Target, DUF5667 domain-containing protein: MSSQLKFYNSPKVSERKFYIGERILPDHVFYPLLMIADKIILKVSTGNRKIYVKIRLADDRLYSAEMLLEKNQEGLALSTMTKSQKYLITAAQDFLGSSTKSDLVRKDLLIALEDNMTELEKCQKEFKNIDANPINDLLIESSVLIGQIKD

Starting minibinder: MPRSRRRRRRRRRRRIRRRYREEAGEEDIIIEKLIEELRILIALAAELQEQEEQGGHHGHYHKIIKFLLALIFKKIIIIFALIYLLASSNN

Computed backbone of the complex, before any changes:
Amino acid sequence: MSSQLKFYNSPKVSERKFYIGERILPDHVFYPLLMIADKIILKVSTGNRKIYVKIRLADDRLYSAEMLLEKNQEGLALSTMTKSQKYLITAAQDFLGSSTKSDLVRKDLLIALEDNMTELEKCQKEFKNIDANPINDLLIESSVLIGQIKD
Amino acid sequence: MPRSRRRRRRRRRRRIRRRYREEAGEEDIIIEKLIEELRILIALAAELQEQEEQGGHHGHYHKIIKFLLALIFKKIIIIFALIYLLASSNN
Repeated sequence: MSSQLKFYNSPKVSERKFYIGERILPDHVFYPLLMIADKIILKVSTGNRKIYVKIRLADDRLYSAEMLLEKNQEGLALSTMTKSQKYLITAAQDFLGSSTKSDLVRKDLLIALEDNMTELEKCQKEFKNIDANPINDLLIESSVLIGQIKD
Repeated sequence: MPRSRRRRRRRRRRRIRRRYREEAGEEDIIIEKLIEELRILIALAAELQEQEEQGGHHGHYHKIIKFLLALIFKKIIIIFALIYLLASSNN
């Protein structure tokens, strides 16, 4: 692969400092502590709040996967992409199983699903050594859920 | 990561956090604040760890990191104790 090493001023480090969780990647020794925090907030969240927590966690995982691909850690990136979309799949299942379906939550969930799928498709193209086919199954499942949510 | 993609992601996250808070009760808000403080402590410890790996100091960050880890552990215990007490008061 030709070198695309950019001689540039890196993006300001201050932006990384404002996004807690975005700096902690699965290869970091402190990552298990972040996982504990995520499990706690999921445990105490119910109903629509849990759906919004899952949307946020999916976005966090997607960002981590993008950074892992920049670090050429394709195995961890694939696993992290899978976790990202699975959060949204379970959020969709929570919505479909709820007795009261808010139009606001429906709209937010559909946007999150579609945006995350688009970004995962972009990330799949960046894989050079590992087959990213397992993501396709998640995208298909998500498309089915999107149809069910719109009904 | 491109700047426009990062800005759009930030706006979406702020909207989702606002929607979460609109759904939250008083007890949920207290627990959420404690968890956010926990996340801040973890991020600070991770930032110091990254700077220590870059070198240029004589273990000052190592001591601070250990102190932060102790605070993180204590806060986790406090959060679980609070959750337990709230569950017990409903009985």

All structures and effects below were predicted by computation, and no binding was measured.

## Variant 1: p.Arg19Lys/p.Ala46Glu

Binder Arg19, in helix 1, packed against target Tyr52 and Leu104 and salt-bridged to Asp108. Ala46, in helix 2, rested on target Ile24, His28 and Phe30. The variant's affinity was estimated to be lower than that of the incumbent, the starting design. No reliable pose emerged. Glutamate may have been too large and polar for that greasy patch, or lysine a poor stand-in for arginine.

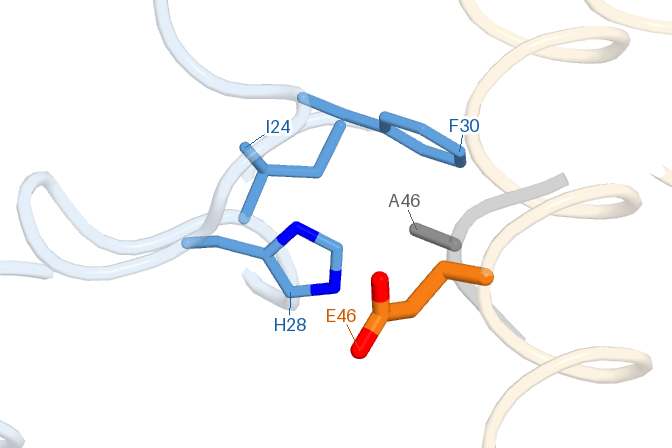
Binder p.Ala46Glu laid onto the earlier pose, with the old side chain gray, the new one orange, and target Ile24, His28 and Phe30 blue. In every panel, a dashed line is a polar contact in that particular model; the discussion ignores those that don't recur across predictions.

## Variant 2: p.Tyr20Gln

Binder Tyr20, in helix 1, lay against target Arg49 and Val53. The prediction showed no real departure from the incumbent, which stayed. Gln20 kept that packing and added hydrogen bonds to target Arg56 and, through backbone, Arg49. These may have offset the loss of the ring.

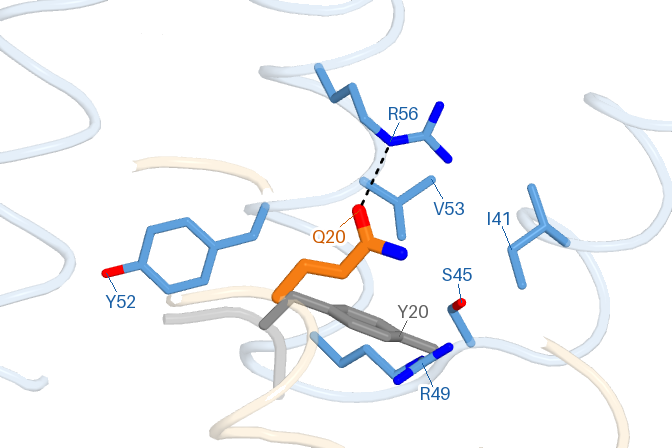
Binder p.Tyr20Gln near target Arg49, Val53 and Arg56.

## Variant 3: p.Gln54Lys

Binder Gln54, in helix 2, had no steady contact with the target. With lysine installed, the design was predicted to be a far superior binder and became the incumbent. Lys54 made no steady contact either. Elsewhere, binder Phe73 met target Leu33, and binder Arg13 left target Tyr19. The contacts did not explain so large a gain.

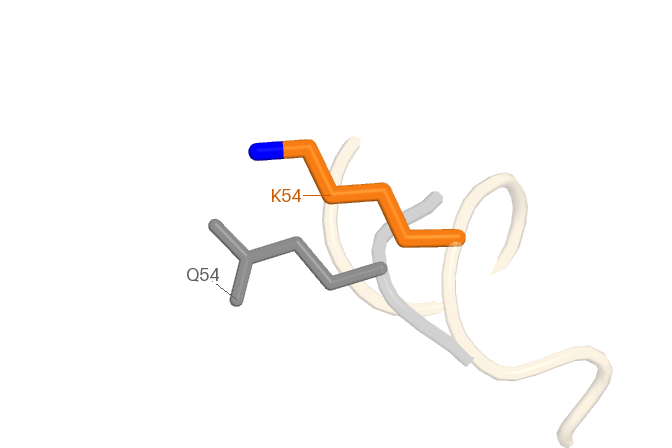
Binder p.Gln54Lys, with no target residue close enough to draw.

## Variant 4: p.Arg15Gln/p.Ile16Ser

In binder helix 1, Arg15 formed a salt bridge with target Asp108, and Ile16 packed against target Tyr52 and Ile55. The bottom line was much poorer predicted binding, and the complex could not be modelled with confidence. The pair removed a charge and a hydrophobic side chain together, so either loss could have been responsible.

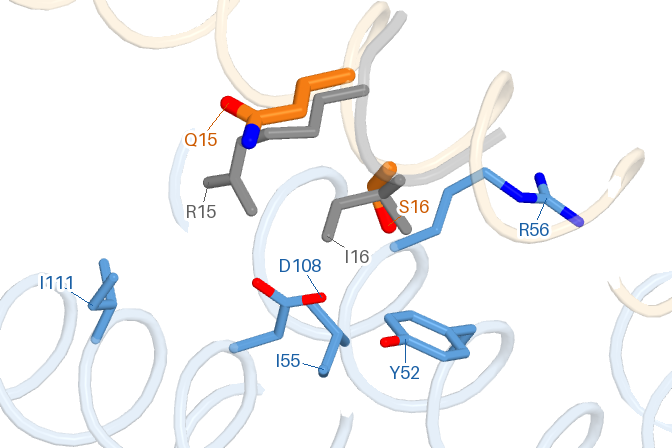
Binder p.Arg15Gln/p.Ile16Ser near target Tyr52, Ile55 and Asp108.

## Variant 5: p.Arg39Lys

Binder Arg39, in helix 2, touched target Leu34 and paired with Asp38 and Asp60, but also sat close to the target's positively charged Arg56. The computed effect on binding was positive, and the substitution was carried forward. Lys39 kept Leu34 and Asp38, added packing on Ala37 and no longer crowded Arg56, which now paired with binder Glu32. Relief of repulsion probably helped.

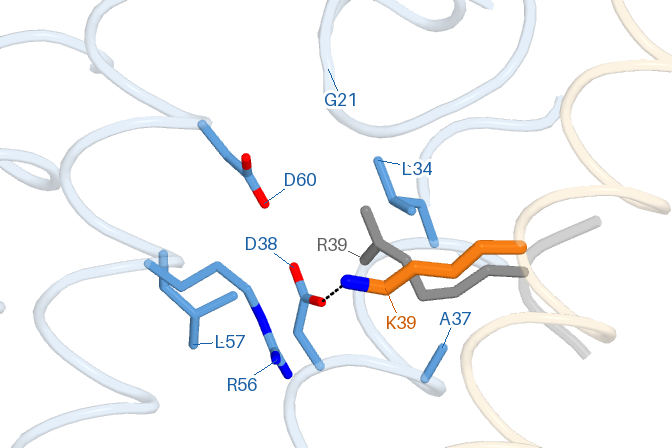
Binder p.Arg39Lys among target Leu34, Ala37, Asp38, Arg56 and Asp60.

## Variant 6: p.Arg9Lys

Binder Arg9, in helix 1, made salt bridges to target Asp59 and Glu66. Predicted engagement of the target waned sharply, and no dependable pose was found. Since lysine kept the charge, arginine's reach or its flat, hydrogen-bonding end group probably mattered.

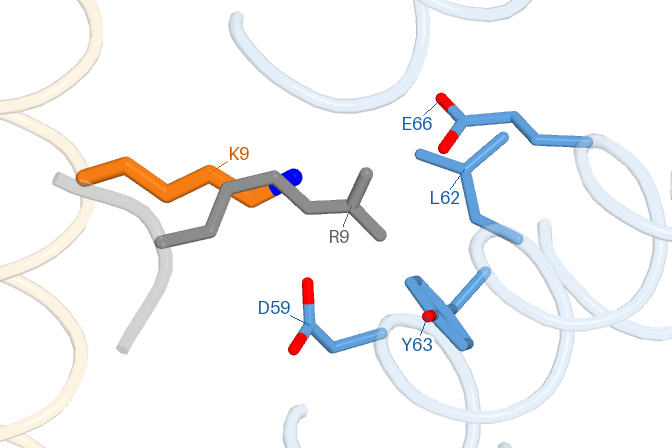
Binder p.Arg9Lys near target Asp59, Tyr63 and Glu66.

## Variant 7: p.Ala24Asp

Binder Ala24, in the loop after helix 1, only grazed target Arg49. The variant's affinity was estimated to be far below the incumbent's, and its placement was uncertain. An acid beside arginine might have looked attractive, but aspartate may have disturbed the turn or repelled the binder's own nearby acids.

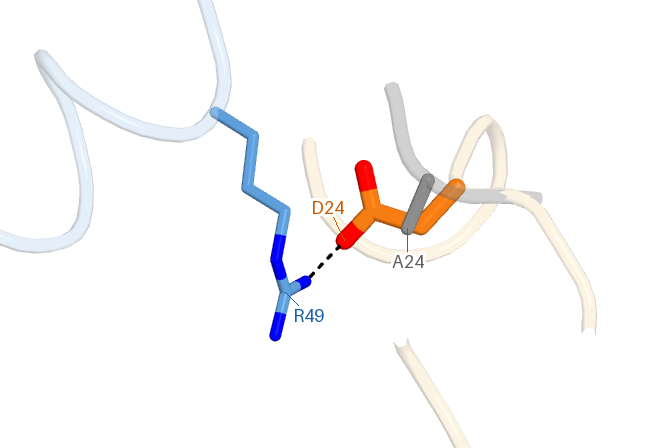
Binder p.Ala24Asp beside target Arg49.

## Variant 8: p.Arg6Glu/p.Ile16Leu

In binder helix 1, Arg6 had no lasting target contact, while Ile16 touched target Tyr52, Ile55 and Asp108. Predicted affinity improved on the incumbent, and both substitutions were kept. Glu6 packed against target Tyr63 and hydrogen-bonded to it. Leu16 held Tyr52 and Ile55 and exchanged Asp108 for Arg56. The new hydrogen bond could have helped, as could leucine's shape and liking for helices.

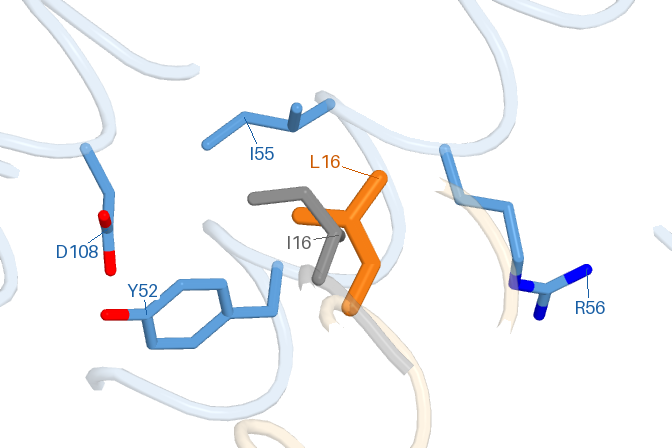
Binder p.Ile16Leu near target Tyr52, Ile55, Arg56 and Asp108.

## Variant 9: p.Arg19Lys/p.Ile42Gln

Binder Arg19 still contacted target Tyr52, Leu104 and Asp108, and Ile42, in helix 2, packed against target Ile24 and Leu33. With both replaced, the design was predicted to be a far inferior binder, with no trustworthy pose. A polar amide likely suited that hydrophobic patch poorly. However, Lys19 had also featured in variant 1's decline and could have contributed.

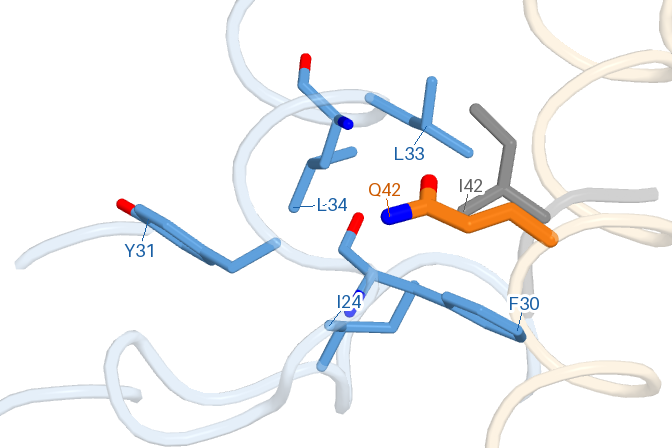
Binder p.Ile42Gln laid onto the earlier pose, near target Ile24, Phe30 and Leu33.

## Variant 10: p.Arg9Lys/p.Arg19Asn

Binder Arg9 now salt-bridged to target Glu22, Asp59 and Asp60 and packed on Asp59 and Tyr63. Arg19 had its usual target partners, Tyr52, Leu104 and Asp108. The model's bottom line was much poorer binding. The pose shifted, and Lys9 retained only Tyr63. Asn19 kept Tyr52 but lost Leu104, and its salt bridge to Asp108 gave way to a hydrogen bond. Losing ion pairs at both sites probably loosened helix 1, although Lys9 alone had been damaging in variant 6.

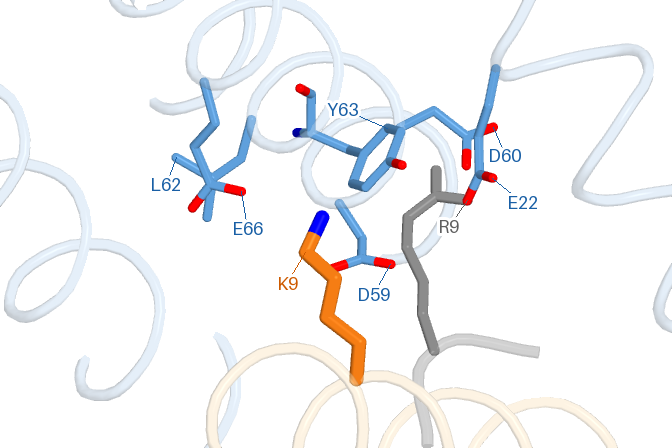
Binder p.Arg9Lys near target Glu22, Asp59, Asp60 and Tyr63.

## Variant 11: p.Glu6Arg/p.Asp28Glu

Binder Glu6 packed on and hydrogen-bonded to target Tyr63, while Asp28, in helix 2, lay against target Arg49 in a salt bridge. The predicted effect on binding was strongly negative. Glu28 preserved the Arg49 interactions, whereas Arg6 lost hold of Tyr63. That cast suspicion on the reversal at position 6, but the longer acid at 28 could not be cleared.

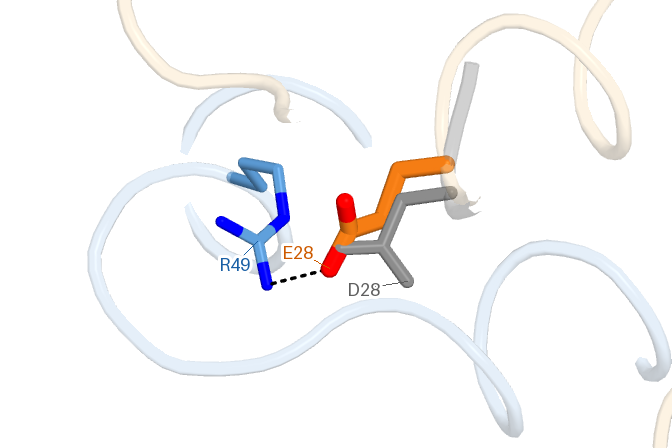
Binder p.Asp28Glu beside target Arg49.

## Variant 12: p.Glu23Gln

Binder Glu23, at the end of helix 1, packed against target Asn48 and Arg49. Modelled engagement of the target waned. Gln23 kept Asn48 but traded Arg49 for Tyr52. The side chains were similar in size, so a negative charge near Arg49 probably helped even without a steady salt bridge.

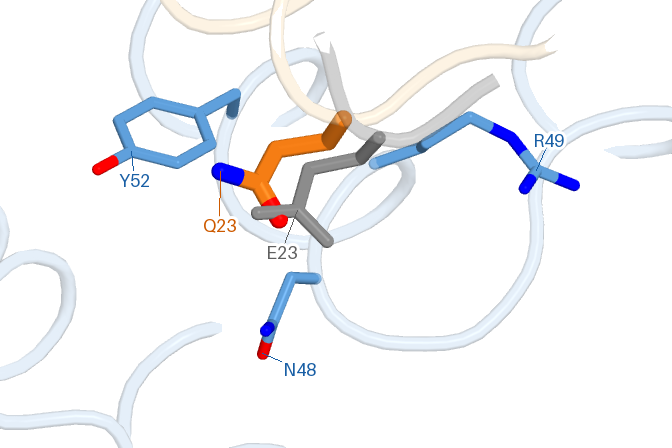
Binder p.Glu23Gln near target Asn48, Arg49 and Tyr52.

## Variant 13: p.Ala24Gly/p.Leu69Arg

Binder Ala24 brushed target Arg49 from the loop, and Leu69, in helix 3, packed against target Phe30. Affinity was estimated to be much lower than the incumbent's, and the model gave no convincing pose. Arginine may have spoiled a hydrophobic contact, glycine may have loosened the loop, or both.

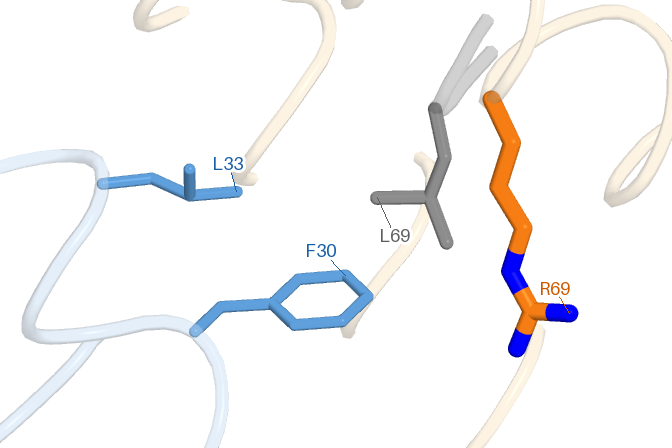
Binder p.Leu69Arg near target Phe30 and Leu33.

## Variant 14: p.Asp28Trp

Binder Asp28 packed against target Arg49 and paired with its charge. The prediction was a steep decline from the incumbent, with no reliable placement. Tryptophan can stack on arginine, but here that apparently did not make up for the lost salt bridge and added bulk.

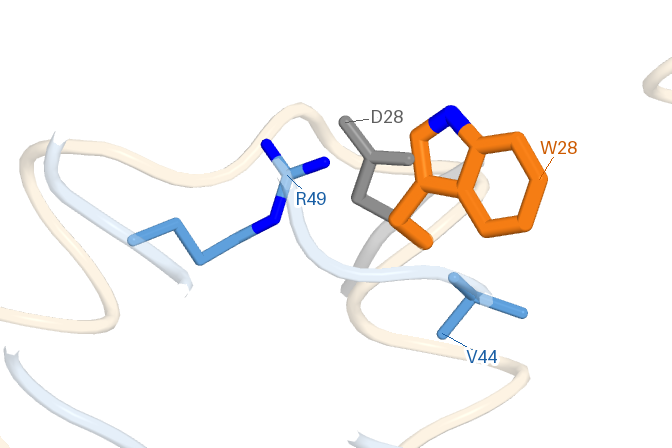
Binder p.Asp28Trp near target Val44 and Arg49.

## Variant 15: p.Arg9His/p.Ala46Gly

Binder Arg9 paired with target Glu22, Asp59 and Asp60 and touched Tyr63, while Ala46 rested on target Ile24, His28 and Phe30. With both substitutions installed, the design was predicted to be a superior binder and became the incumbent. His9 hydrogen-bonded to target Tyr19 and Asp60 and packed against them as well as Glu22, Asp59 and Tyr63. Gly46 gave up alanine's packing but made a backbone hydrogen bond to target His28, and binder Arg5 gained a salt bridge to target Glu70.

Histidine, like arginine and unlike lysine, has a flat hydrogen-bonding group, which may have suited this site. Glycine may have allowed a closer approach. Neither was tested alone.

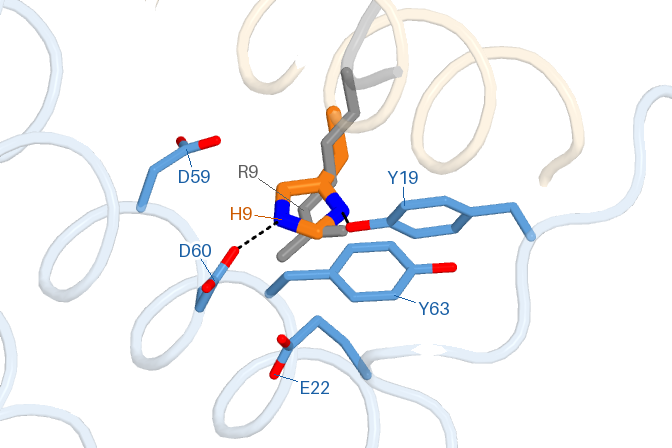
Binder p.Arg9His among target Tyr19, Glu22, Asp59, Asp60 and Tyr63.

## The resulting design

The best design overall carried p.Arg6Glu/p.Arg9His/p.Ile16Leu/p.Arg39Lys/p.Ala46Gly/p.Gln54Lys. Its interface was modelled confidently, and it was predicted to bind far better than the start.

Final sequence: MPRSRERRHRRRRRRLRRRYREEAGEEDIIIEKLIEELKILIALAGELQEQEEKGGHHGHYHKIIKFLLALIFKKIIIIFALIYLLASSNN

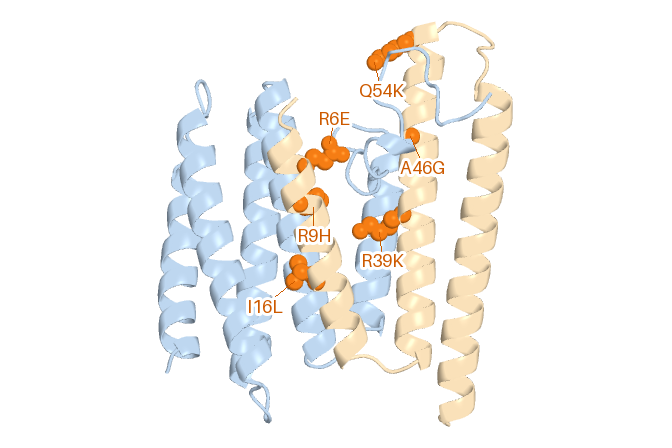
The final complex, with the target pale blue, the binder pale orange and the side chains that differ from the start as orange spheres.

## What the target wanted

Along binder helix 1, the predictions favored arginines facing target acids: Arg5 at Glu66 and Glu70, Arg12 at Asp59, Arg13 at Glu22 and Asp60, and Arg15 and Arg19 at Asp108. The best design also had glutamate at 6 by target Tyr63, histidine at 9, and leucine at 16 against target Ile55. Near target Arg49, the predictions favored acids at binder 23 and 28, while position 20 accepted tyrosine or glutamine.

In helices 2 and 3, hydrophobic binder residues, including Ile35, Ile42, Leu69 and Phe80, covered target Phe30, Leu33, Ala37, Ile40 and Ile41. The predictions favored lysine at 39, by target Asp38, and were consistent with a very small residue at 46. They also favored Lys54, for reasons that remained unclear.

The clearest things to avoid were lysine at binder 9, glutamine at 23, aspartate at 24 and tryptophan at 28. Replacing Arg19, or putting polar side chains at 16, 42 or 69, also looked risky, although that evidence came only from paired substitutions.